The target was an AraC family transcriptional regulator from an unclassified Paenibacillus, possibly a single domain of it: MLATVYLSELEQQNERNTIYKVIQYVDREFRNKLKLQDLARQFHINSTYLGQLFRKQTGQGFSEYLNAKRIEEAKSLLKRTQLKISDIAVQVGFSNTDYFIDKFKLIVGVVPSVYKNENKNH

The starting binder was a nanobody (VHH), numbered here sequentially along its chain: QVKLQQSGGGLVQPGGSLRLSCAASESILNNVLLGWYRQAPGNQRELVATIDSGGKAYYADSVKGRFTISRDNAKNTVYLQMNNLEPGDTAVYYCNLIRFLSDDDYDRYWGQGTQVTVSS

A model of the two together, with the target as the first chain:
């Protein structure tokens, strides 16, 4: 009885440690192609369950979280470089420039070209 | 897969210079975007410079005028010449290769990193 409760507690702690490691990995590697199934394989956890843990821990789905990380980096590149919008999309990990523009507008409230021009005038 | 082998780096005094090299295991002639990133302790990795297949270069504002990215297509190598180094340039530097595939697809590769330390 006590050994069974102790093992259950160790399993729950291991899962919390695993999800934190996955989030840290995503925060570091967001520019690369990341798929939930590949992360599940890499961290030795079921992919459906990893998706549930990810949403529980972050409040967002995996794709939403990843897009948000990429968009924050895109904002930084708009401030700090003279890169074209299409190059910024690729640098932060988007494969499609139009998709990048749509997600940038959704998250930031304006398209990247408007955001870039406002910061240049400051 | 493309293998990126970095060399160069080290310890230098403020105002000094270093040249980083990154040799690719495959051709860099066409359909690539090459670059250098850096990561200081406790910070996110940040873009420093890029150069496309046509040789057009872009720089982060913090290094513009001090750093020069260049490429040698015959040696499949990209370089970062870093002049007038400051303590704020202290970081691990990573070379990066993006190879464009068909449509909107691409592969991304990273070098192993090299330490640059600027201290008095």
């Amino acid at each position: 009885m006590l050994a069974t409760v102790y093992l259950s507690e160790l399993e729950q702690q291991n899962e919390r440690n695993t999800i934190y490691k996955v989030i840290q990995y995503v925060d570091r590697e967001f520019r690369n192609k990341l798929k939930l199934q590949d992360l599940a394989r890499q961290f030795h956890i079921n992919s459906t369950y990893l998706g549930q843990l990810f949403r529980k821990q972050t409040g967002q789905g995996f794709s939403e979280y990843l897009n948000a990380k990429r968009i924050e980096e895109a904002k930084s590149l708009l401030k700090r470089t003279q890169l074209k919008i299409s190059d910024i999309a690729v640098q932060v990990g988007f494969s499609n420039t139009d998709y990048f523009i749509d997600k940038f507008k959704l998250i930031v409230g304006v398209v990247p070209s408007v955001y870039k021009n406002e910061n240049k005038n400051h | 897969q493309v293998k990126l082998q970095q060399s160069g780096g080290g310890l230098v005094q403020p105002g000094g210079s270093l040249r980083l090299s990154c040799a690719a295991s495959e051709s860099i002639l066409n359909n690539v975007l090459l670059g250098w990133y850096r990561q200081a302790p406790g910070n996110q990795r940040e873009l420093v410079a890029t150069i496309d297949s046509g040789g057009k270069a872009y720089y982060a504002d913090s290094v513009k005028g001090r750093f020069t990215i260049s490429r040698d297509n015959a040696k499949n190598t990209v370089y970062l010449q870093m002049n007038n180094l400051e303590p704020g340039d202290t970081a691990v530097y990573y070379c990066n290769l993006i190879r464009f595939l068909s449509d909107d697809d691409y592969d991304r590769y990273w070098g192993q990193g090299t330490q640059v330390t600027v201290s008095s």

All structures were modeled rather than measured, so every effect on binding should be read as a prediction.

## Candidate 1: Asp52 to Asn

There was reason to expect that changing Asp52 to Asn, in the binder's CDR2, would make binding much weaker. Asp52 had no steady contact with the target, yet the variant could not be placed reliably against it. The edit removed a negative charge while preserving shape. That charge may have supported the loop's conformation, but the contacts did not explain the result. The starting design remained the baseline.

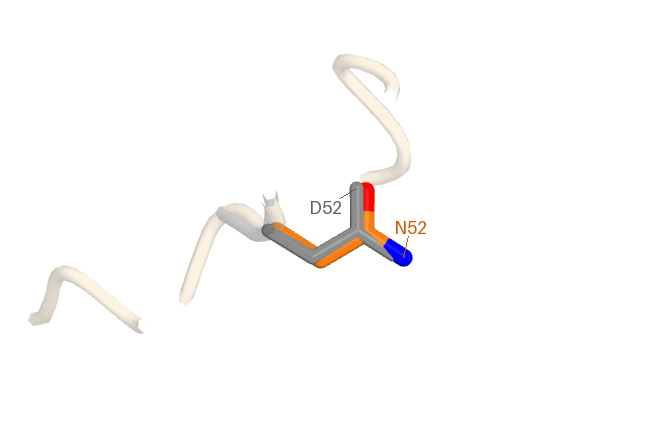
Asp52 to Asn, overlaid on the earlier pose, with the old side chain in gray and the new in orange; target residues, blue in close-ups, are too distant to appear. Only one of the repeated predictions is pictured each time, with dashes for its possible hydrogen bonds; some don't hold up in repeat predictions, and the text doesn't count them.

## Candidate 2: Leu33 to Tyr

Leu33 to Tyr, in CDR1, was predicted to bind far more weakly than the baseline. The leucine had only grazed the target's Gln91, and with tyrosine no dependable binding arrangement emerged. So slight a contact could hardly account for the loss. The larger ring may have been difficult to accommodate in this particular design, and the edit was set aside.

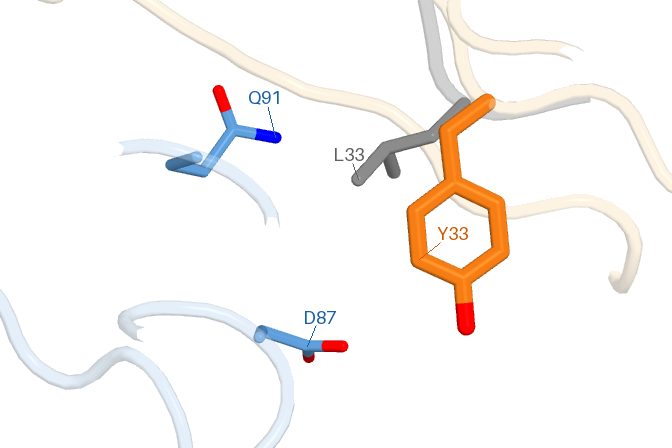
Leu33 to Tyr, with target residues Asp87 and Gln91.

## Candidate 3: Asp104 to Thr and Arg108 to Asp

The variant combining two CDR3 edits, Asp104 to Thr and Arg108 to Asp, was expected to bind much more weakly than the baseline. Asp104 had formed a hydrogen bond with the target's Asn96. Arg108 had rested against the target's Gln91 and hydrogen-bonded to the backbone of Val90 and Gln91. The variant's position on the target was uncertain. Aspartate cannot donate hydrogen bonds to backbone carbonyls as arginine does, but this candidate alone could not divide the blame between the edits. Neither was kept.

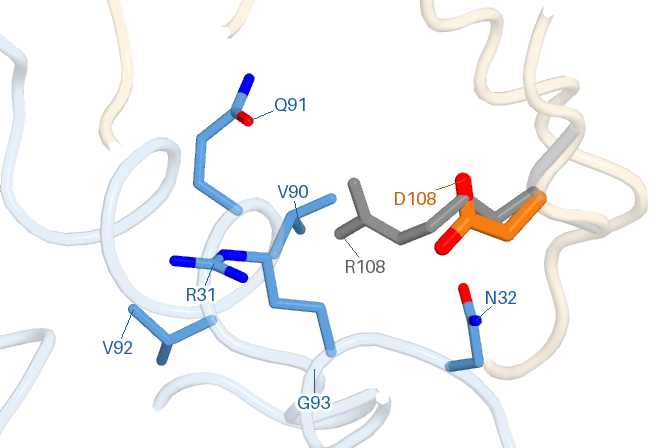
Arg108 to Asp, overlaid on the earlier pose, near target residues Arg31, Asn32 and Val90 through Gly93.

## Candidate 4: Tyr106 to Phe and Arg108 to Gln

Changing Tyr106 to Phe and Arg108 to Gln, both in CDR3, was expected to weaken binding greatly. Tyr106 had lain against the target's Val90, Phe94 and Ser95, with hydrogen bonds to the backbone of Gly93 and Phe94 and one from its own backbone to Lys33. Phenylalanine preserved the ring without its hydroxyl, while glutamine lacked the charge and reach of Arg108. No convincing complex resulted. With two sets of polar contacts altered at once, neither edit could be judged separately, and the baseline stood.

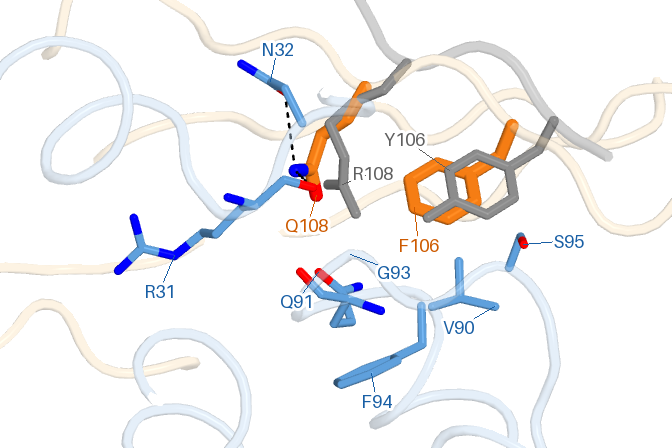
Tyr106 to Phe and Arg108 to Gln, with target residues including Arg31, Val90, Gln91, Gly93 and Phe94.

## Candidate 5: Thr50 to Gln

Against the baseline, Thr50 to Gln in CDR2 gave weaker predicted binding. Threonine had made only glancing contact with the target's Leu83 and Gln91. The longer glutamine pressed against Leu83 and formed hydrogen bonds with Asp87 and Gln91, so the contacts alone would have suggested a gain. Burying a flexible polar side chain costs both motion and hydration, which may have outweighed the new bonds. Thr50 was retained.

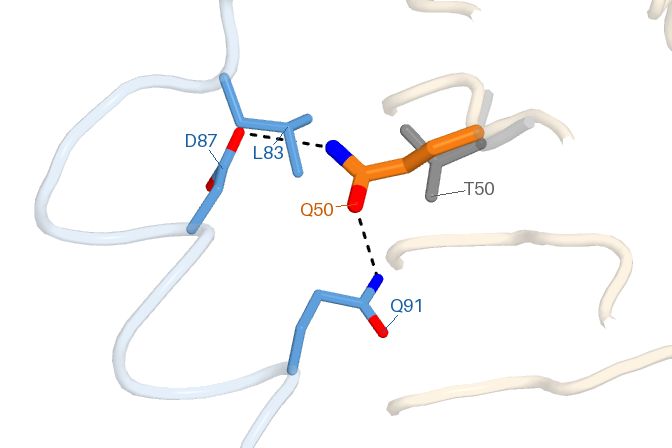
Thr50 to Gln, with target residues Leu83, Asp87 and Gln91.

## Candidate 6: Tyr59 to Asp

The Tyr59 to Asp variant, edited in CDR2, was predicted to bind about as well as the baseline. Both side chains merely brushed the target's Arg80 and Thr81, and aspartate gained no salt bridge with the arginine. Tolerance of so different a residue suggested that this position contributed little to recognition. The edit was not carried forward.

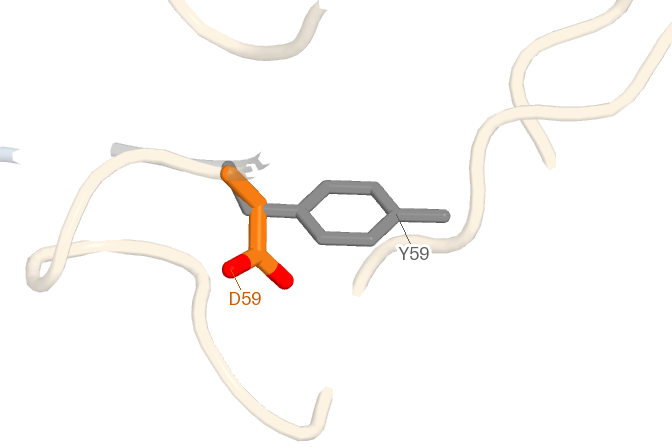
Tyr59 to Asp, with no target residue near enough to be drawn.

## Candidate 7: Arg108 to Trp

There was reason to expect much weaker binding from Arg108 to Trp in CDR3. The arginine's hydrogen bonds had gone to the backbone of the target's Val90 and Gln91, near the end of a helix, where exposed carbonyls welcome a positively charged donor. Tryptophan is neutral, rigid and has just one side-chain donor, and the variant found no well-defined position on the target. Bulk apparently could not replace the guanidinium group, so arginine stayed.

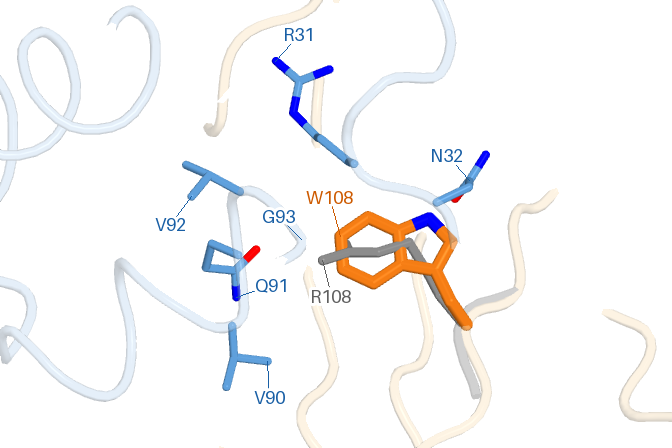
Arg108 to Trp, overlaid on the earlier pose, near target residues Arg31, Asn32 and Val90 through Gly93.

## Candidate 8: Tyr58 to Ser

Tyr58 to Ser, in CDR2, was predicted to bind more strongly than the baseline. Tyrosine had leaned on the target's loop residues Gln82 and Leu83, whereas serine touched only Leu83. The gain therefore came with less contact at this position. One possible reading was that the ring had crowded the loop and a short side chain let the surfaces settle together. This candidate became the baseline.

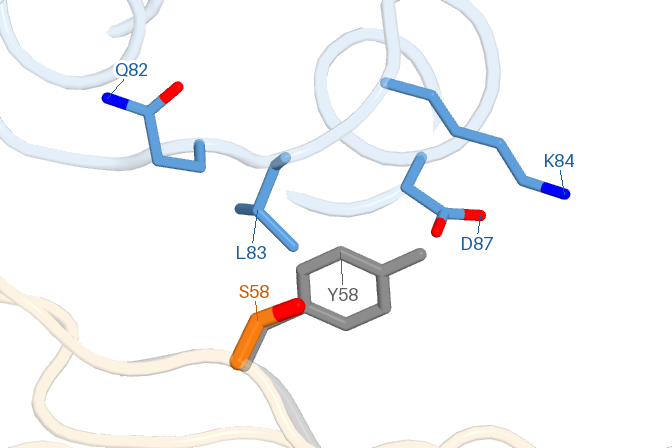
Tyr58 to Ser, with target residues Gln82, Leu83, Lys84 and Asp87.

## Candidate 9: Asp52 to Asn

The CDR2 edit Asp52 to Asn, now made alongside Ser58, was expected to leave binding far weaker than the baseline. Again the aspartate had no lasting contact with the target, and again the asparagine variant could not be positioned with confidence. The repetition strengthened the case for an indirect role without revealing its nature. Asp52 was kept.

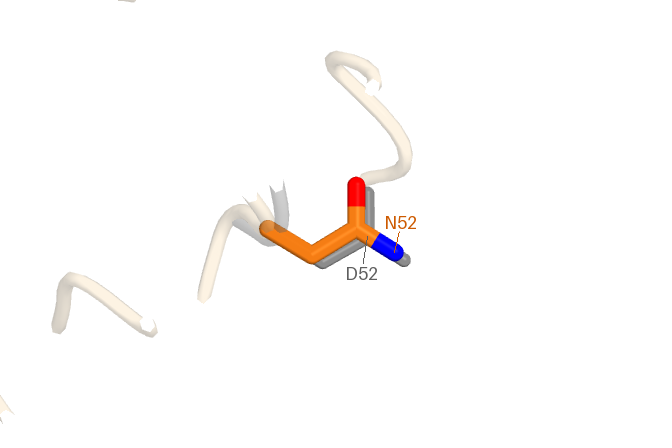
Asp52 to Asn, with no target residue close enough to show.

## Candidate 10: Arg108 to Gly

Changing Arg108 to Gly in CDR3 was expected to weaken binding sharply. In this baseline, the arginine hydrogen-bonded to the backbone of the target's Arg31 as well as Val90 and Gln91, and lay against Arg31 and Gln91. It thus linked two separate stretches of the target. Glycine offered no side chain to do so and may also have loosened CDR3. The modeled complex was unreliable, and the edit was dropped.

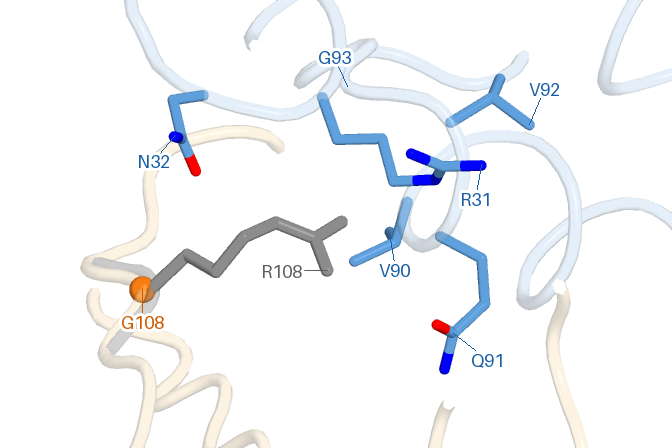
Arg108 to Gly, overlaid on the earlier pose, near target residues Arg31, Asn32 and Val90 through Gly93.

## Candidate 11: Tyr106 to Asp

Compared with the baseline, Tyr106 to Asp in CDR3 gave far weaker predicted binding. The tyrosine had covered the target's Val90, Phe94 and Ser95 and hydrogen-bonded to Lys33 and the backbone of Gly93. With aspartate, no credible arrangement was found. A short, charged side chain was probably a poor substitute for a broad ring on this uncharged patch. The baseline did not change.

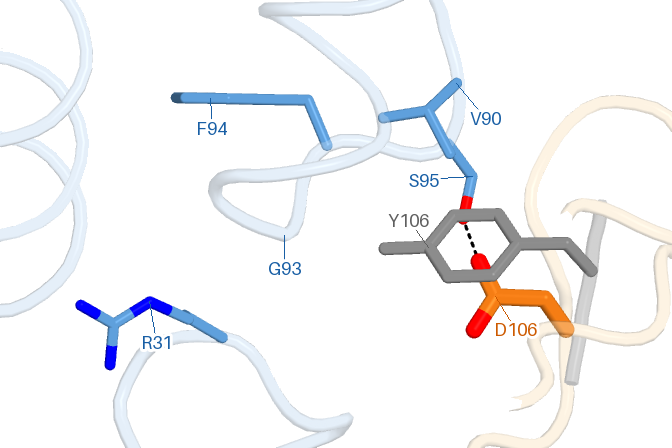
Tyr106 to Asp, with target residues Arg31, Val90, Gly93, Phe94 and Ser95.

## Candidate 12: Phe100 to Leu and Tyr106 to Phe

The variant with Phe100 to Leu and Tyr106 to Phe, both in CDR3, was predicted to bind more strongly than the baseline. Leu100 preserved the hydrophobic contact with the target's Val90. Phe106 kept its backbone hydrogen bond to Lys33 and rested on Gly93 and Ser95, giving up the hydrogen bond to Gly93 and the contacts with Val90 and Phe94. Nearby, the binder's Ile98 gained contact with Gln91, while its Asp104 settled against Asn96 and made a backbone hydrogen bond to Ser95.

These shifts suggested a better-seated CDR3, although neither edit could be credited alone. The hydroxyl at position 106 was dispensable here, which cast suspicion on Arg108 to Gln in candidate 4. Both edits entered the baseline.

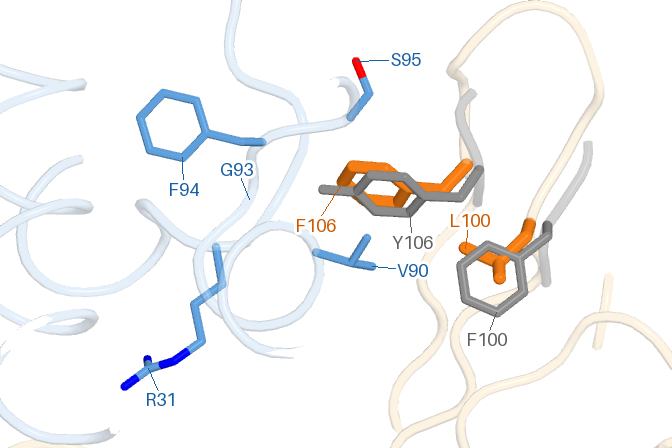
Phe100 to Leu and Tyr106 to Phe, with target residues Arg31, Val90, Gly93, Phe94 and Ser95.

## Candidate 13: Arg108 to Asp

There was reason to expect that Arg108 to Asp, made alone in CDR3, would greatly weaken binding. Arginine had still touched the target's Arg31 and bonded to the backbone of Arg31, Val90 and Gln91. Aspartate would have offered negative charge to those carbonyl oxygens, and the variant had no trustworthy placement. This edit by itself could therefore have accounted for candidate 3, leaving the effect of Asp104 to Thr unknown. Arg108 remained.

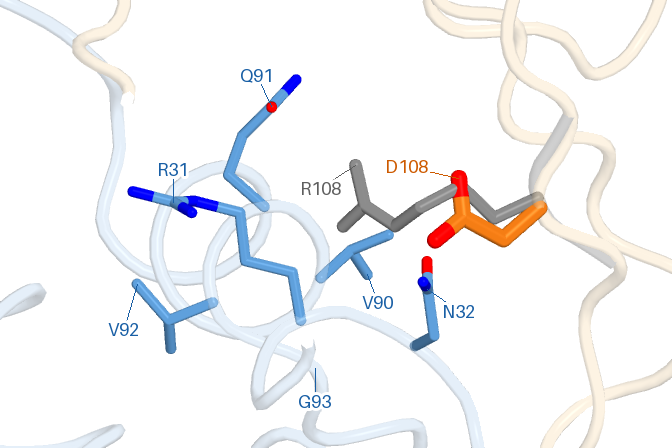
Arg108 to Asp, overlaid on the earlier pose, near target residues Arg31, Asn32 and Val90 through Gly93.

## Candidate 14: Ser58 to Asp

Ser58 to Asp, in CDR2, was predicted to be roughly equivalent to the baseline. Aspartate touched the target's Leu83 as serine had, while elsewhere the binder's Asp104 no longer nestled against Asn96. Since both short residues served, size seemed to matter more than charge at position 58. Serine stayed in the baseline.

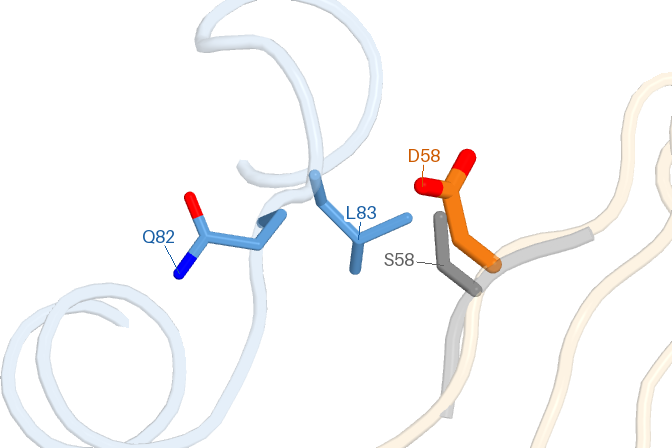
Ser58 to Asp, with target residues Gln82 and Leu83.

## Candidate 15: Leu33 to Tyr

The CDR1 variant Leu33 to Tyr showed stronger predicted binding than the baseline. Leucine by now lay against the target's Asp87. Tyrosine kept that contact, added a hydrogen bond to Asp87 and extended to Val90, matching a hydroxyl to a carboxylate and a ring to a hydrophobic neighbor. The binder's Thr50 also gained a hydrogen bond to Gln91.

The same edit had fared very poorly in candidate 2. The intervening changes at positions 58, 100 and 106 may have made room for the ring, though none was isolated as the cause. The edit was kept.

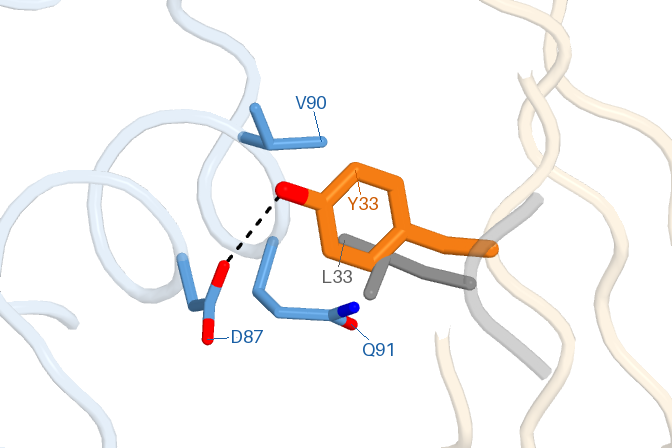
Leu33 to Tyr, with target residues Asp87, Val90 and Gln91.

## What the predictions favored

Candidate 15 was the best design, with a confidently modeled interface and far stronger predicted binding than the start. It carried Leu33 to Tyr, Tyr58 to Ser, Phe100 to Leu and Tyr106 to Phe: QVKLQQSGGGLVQPGGSLRLSCAASESILNNVYLGWYRQAPGNQRELVATIDSGGKASYADSVKGRFTISRDNAKNTVYLQMNNLEPGDTAVYYCNLIRLLSDDDFDRYWGQGTQVTVSS

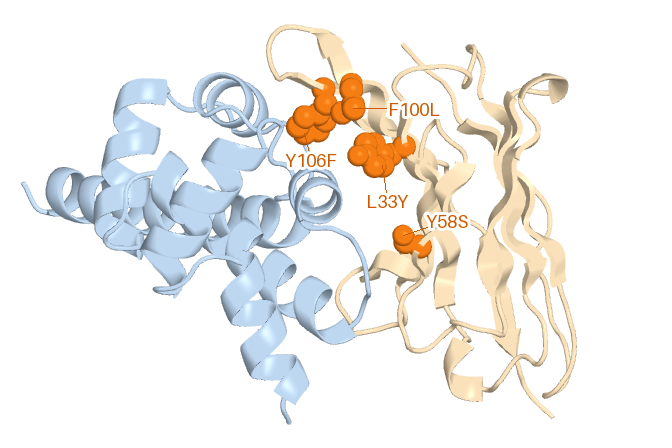
The whole final complex, with the target pale blue, the binder pale orange and the side chains that differ from the start as orange spheres.

Several binder contacts persisted without being tested. In the framework, Tyr37 and Arg45 engaged the target's Arg31, Glu46 and Asp61 met Arg80, Leu47 lay against Leu77 and Gln91, and Trp110 bonded to Asn32. In CDR3, Asp105 and Asp107 formed salt bridges with the target's Lys33.

Most clearly, the predictions favored arginine at binder position 108, donating hydrogen bonds to the target's backbone at Arg31, Val90 and Gln91. They also favored an aromatic ring at 106 over the target's Gly93 and Ser95, hydrophobic residues at 98 and 100 against Val90, and a short side chain at 58 beside Leu83. Tyrosine at 33 suited the target's Asp87, but only once the other edits were present. The predictions argued against replacing Arg108, putting aspartate at 106, lengthening Thr50 to glutamine, or exchanging Asp52 for asparagine, even though Asp52 made no steady contact with the target.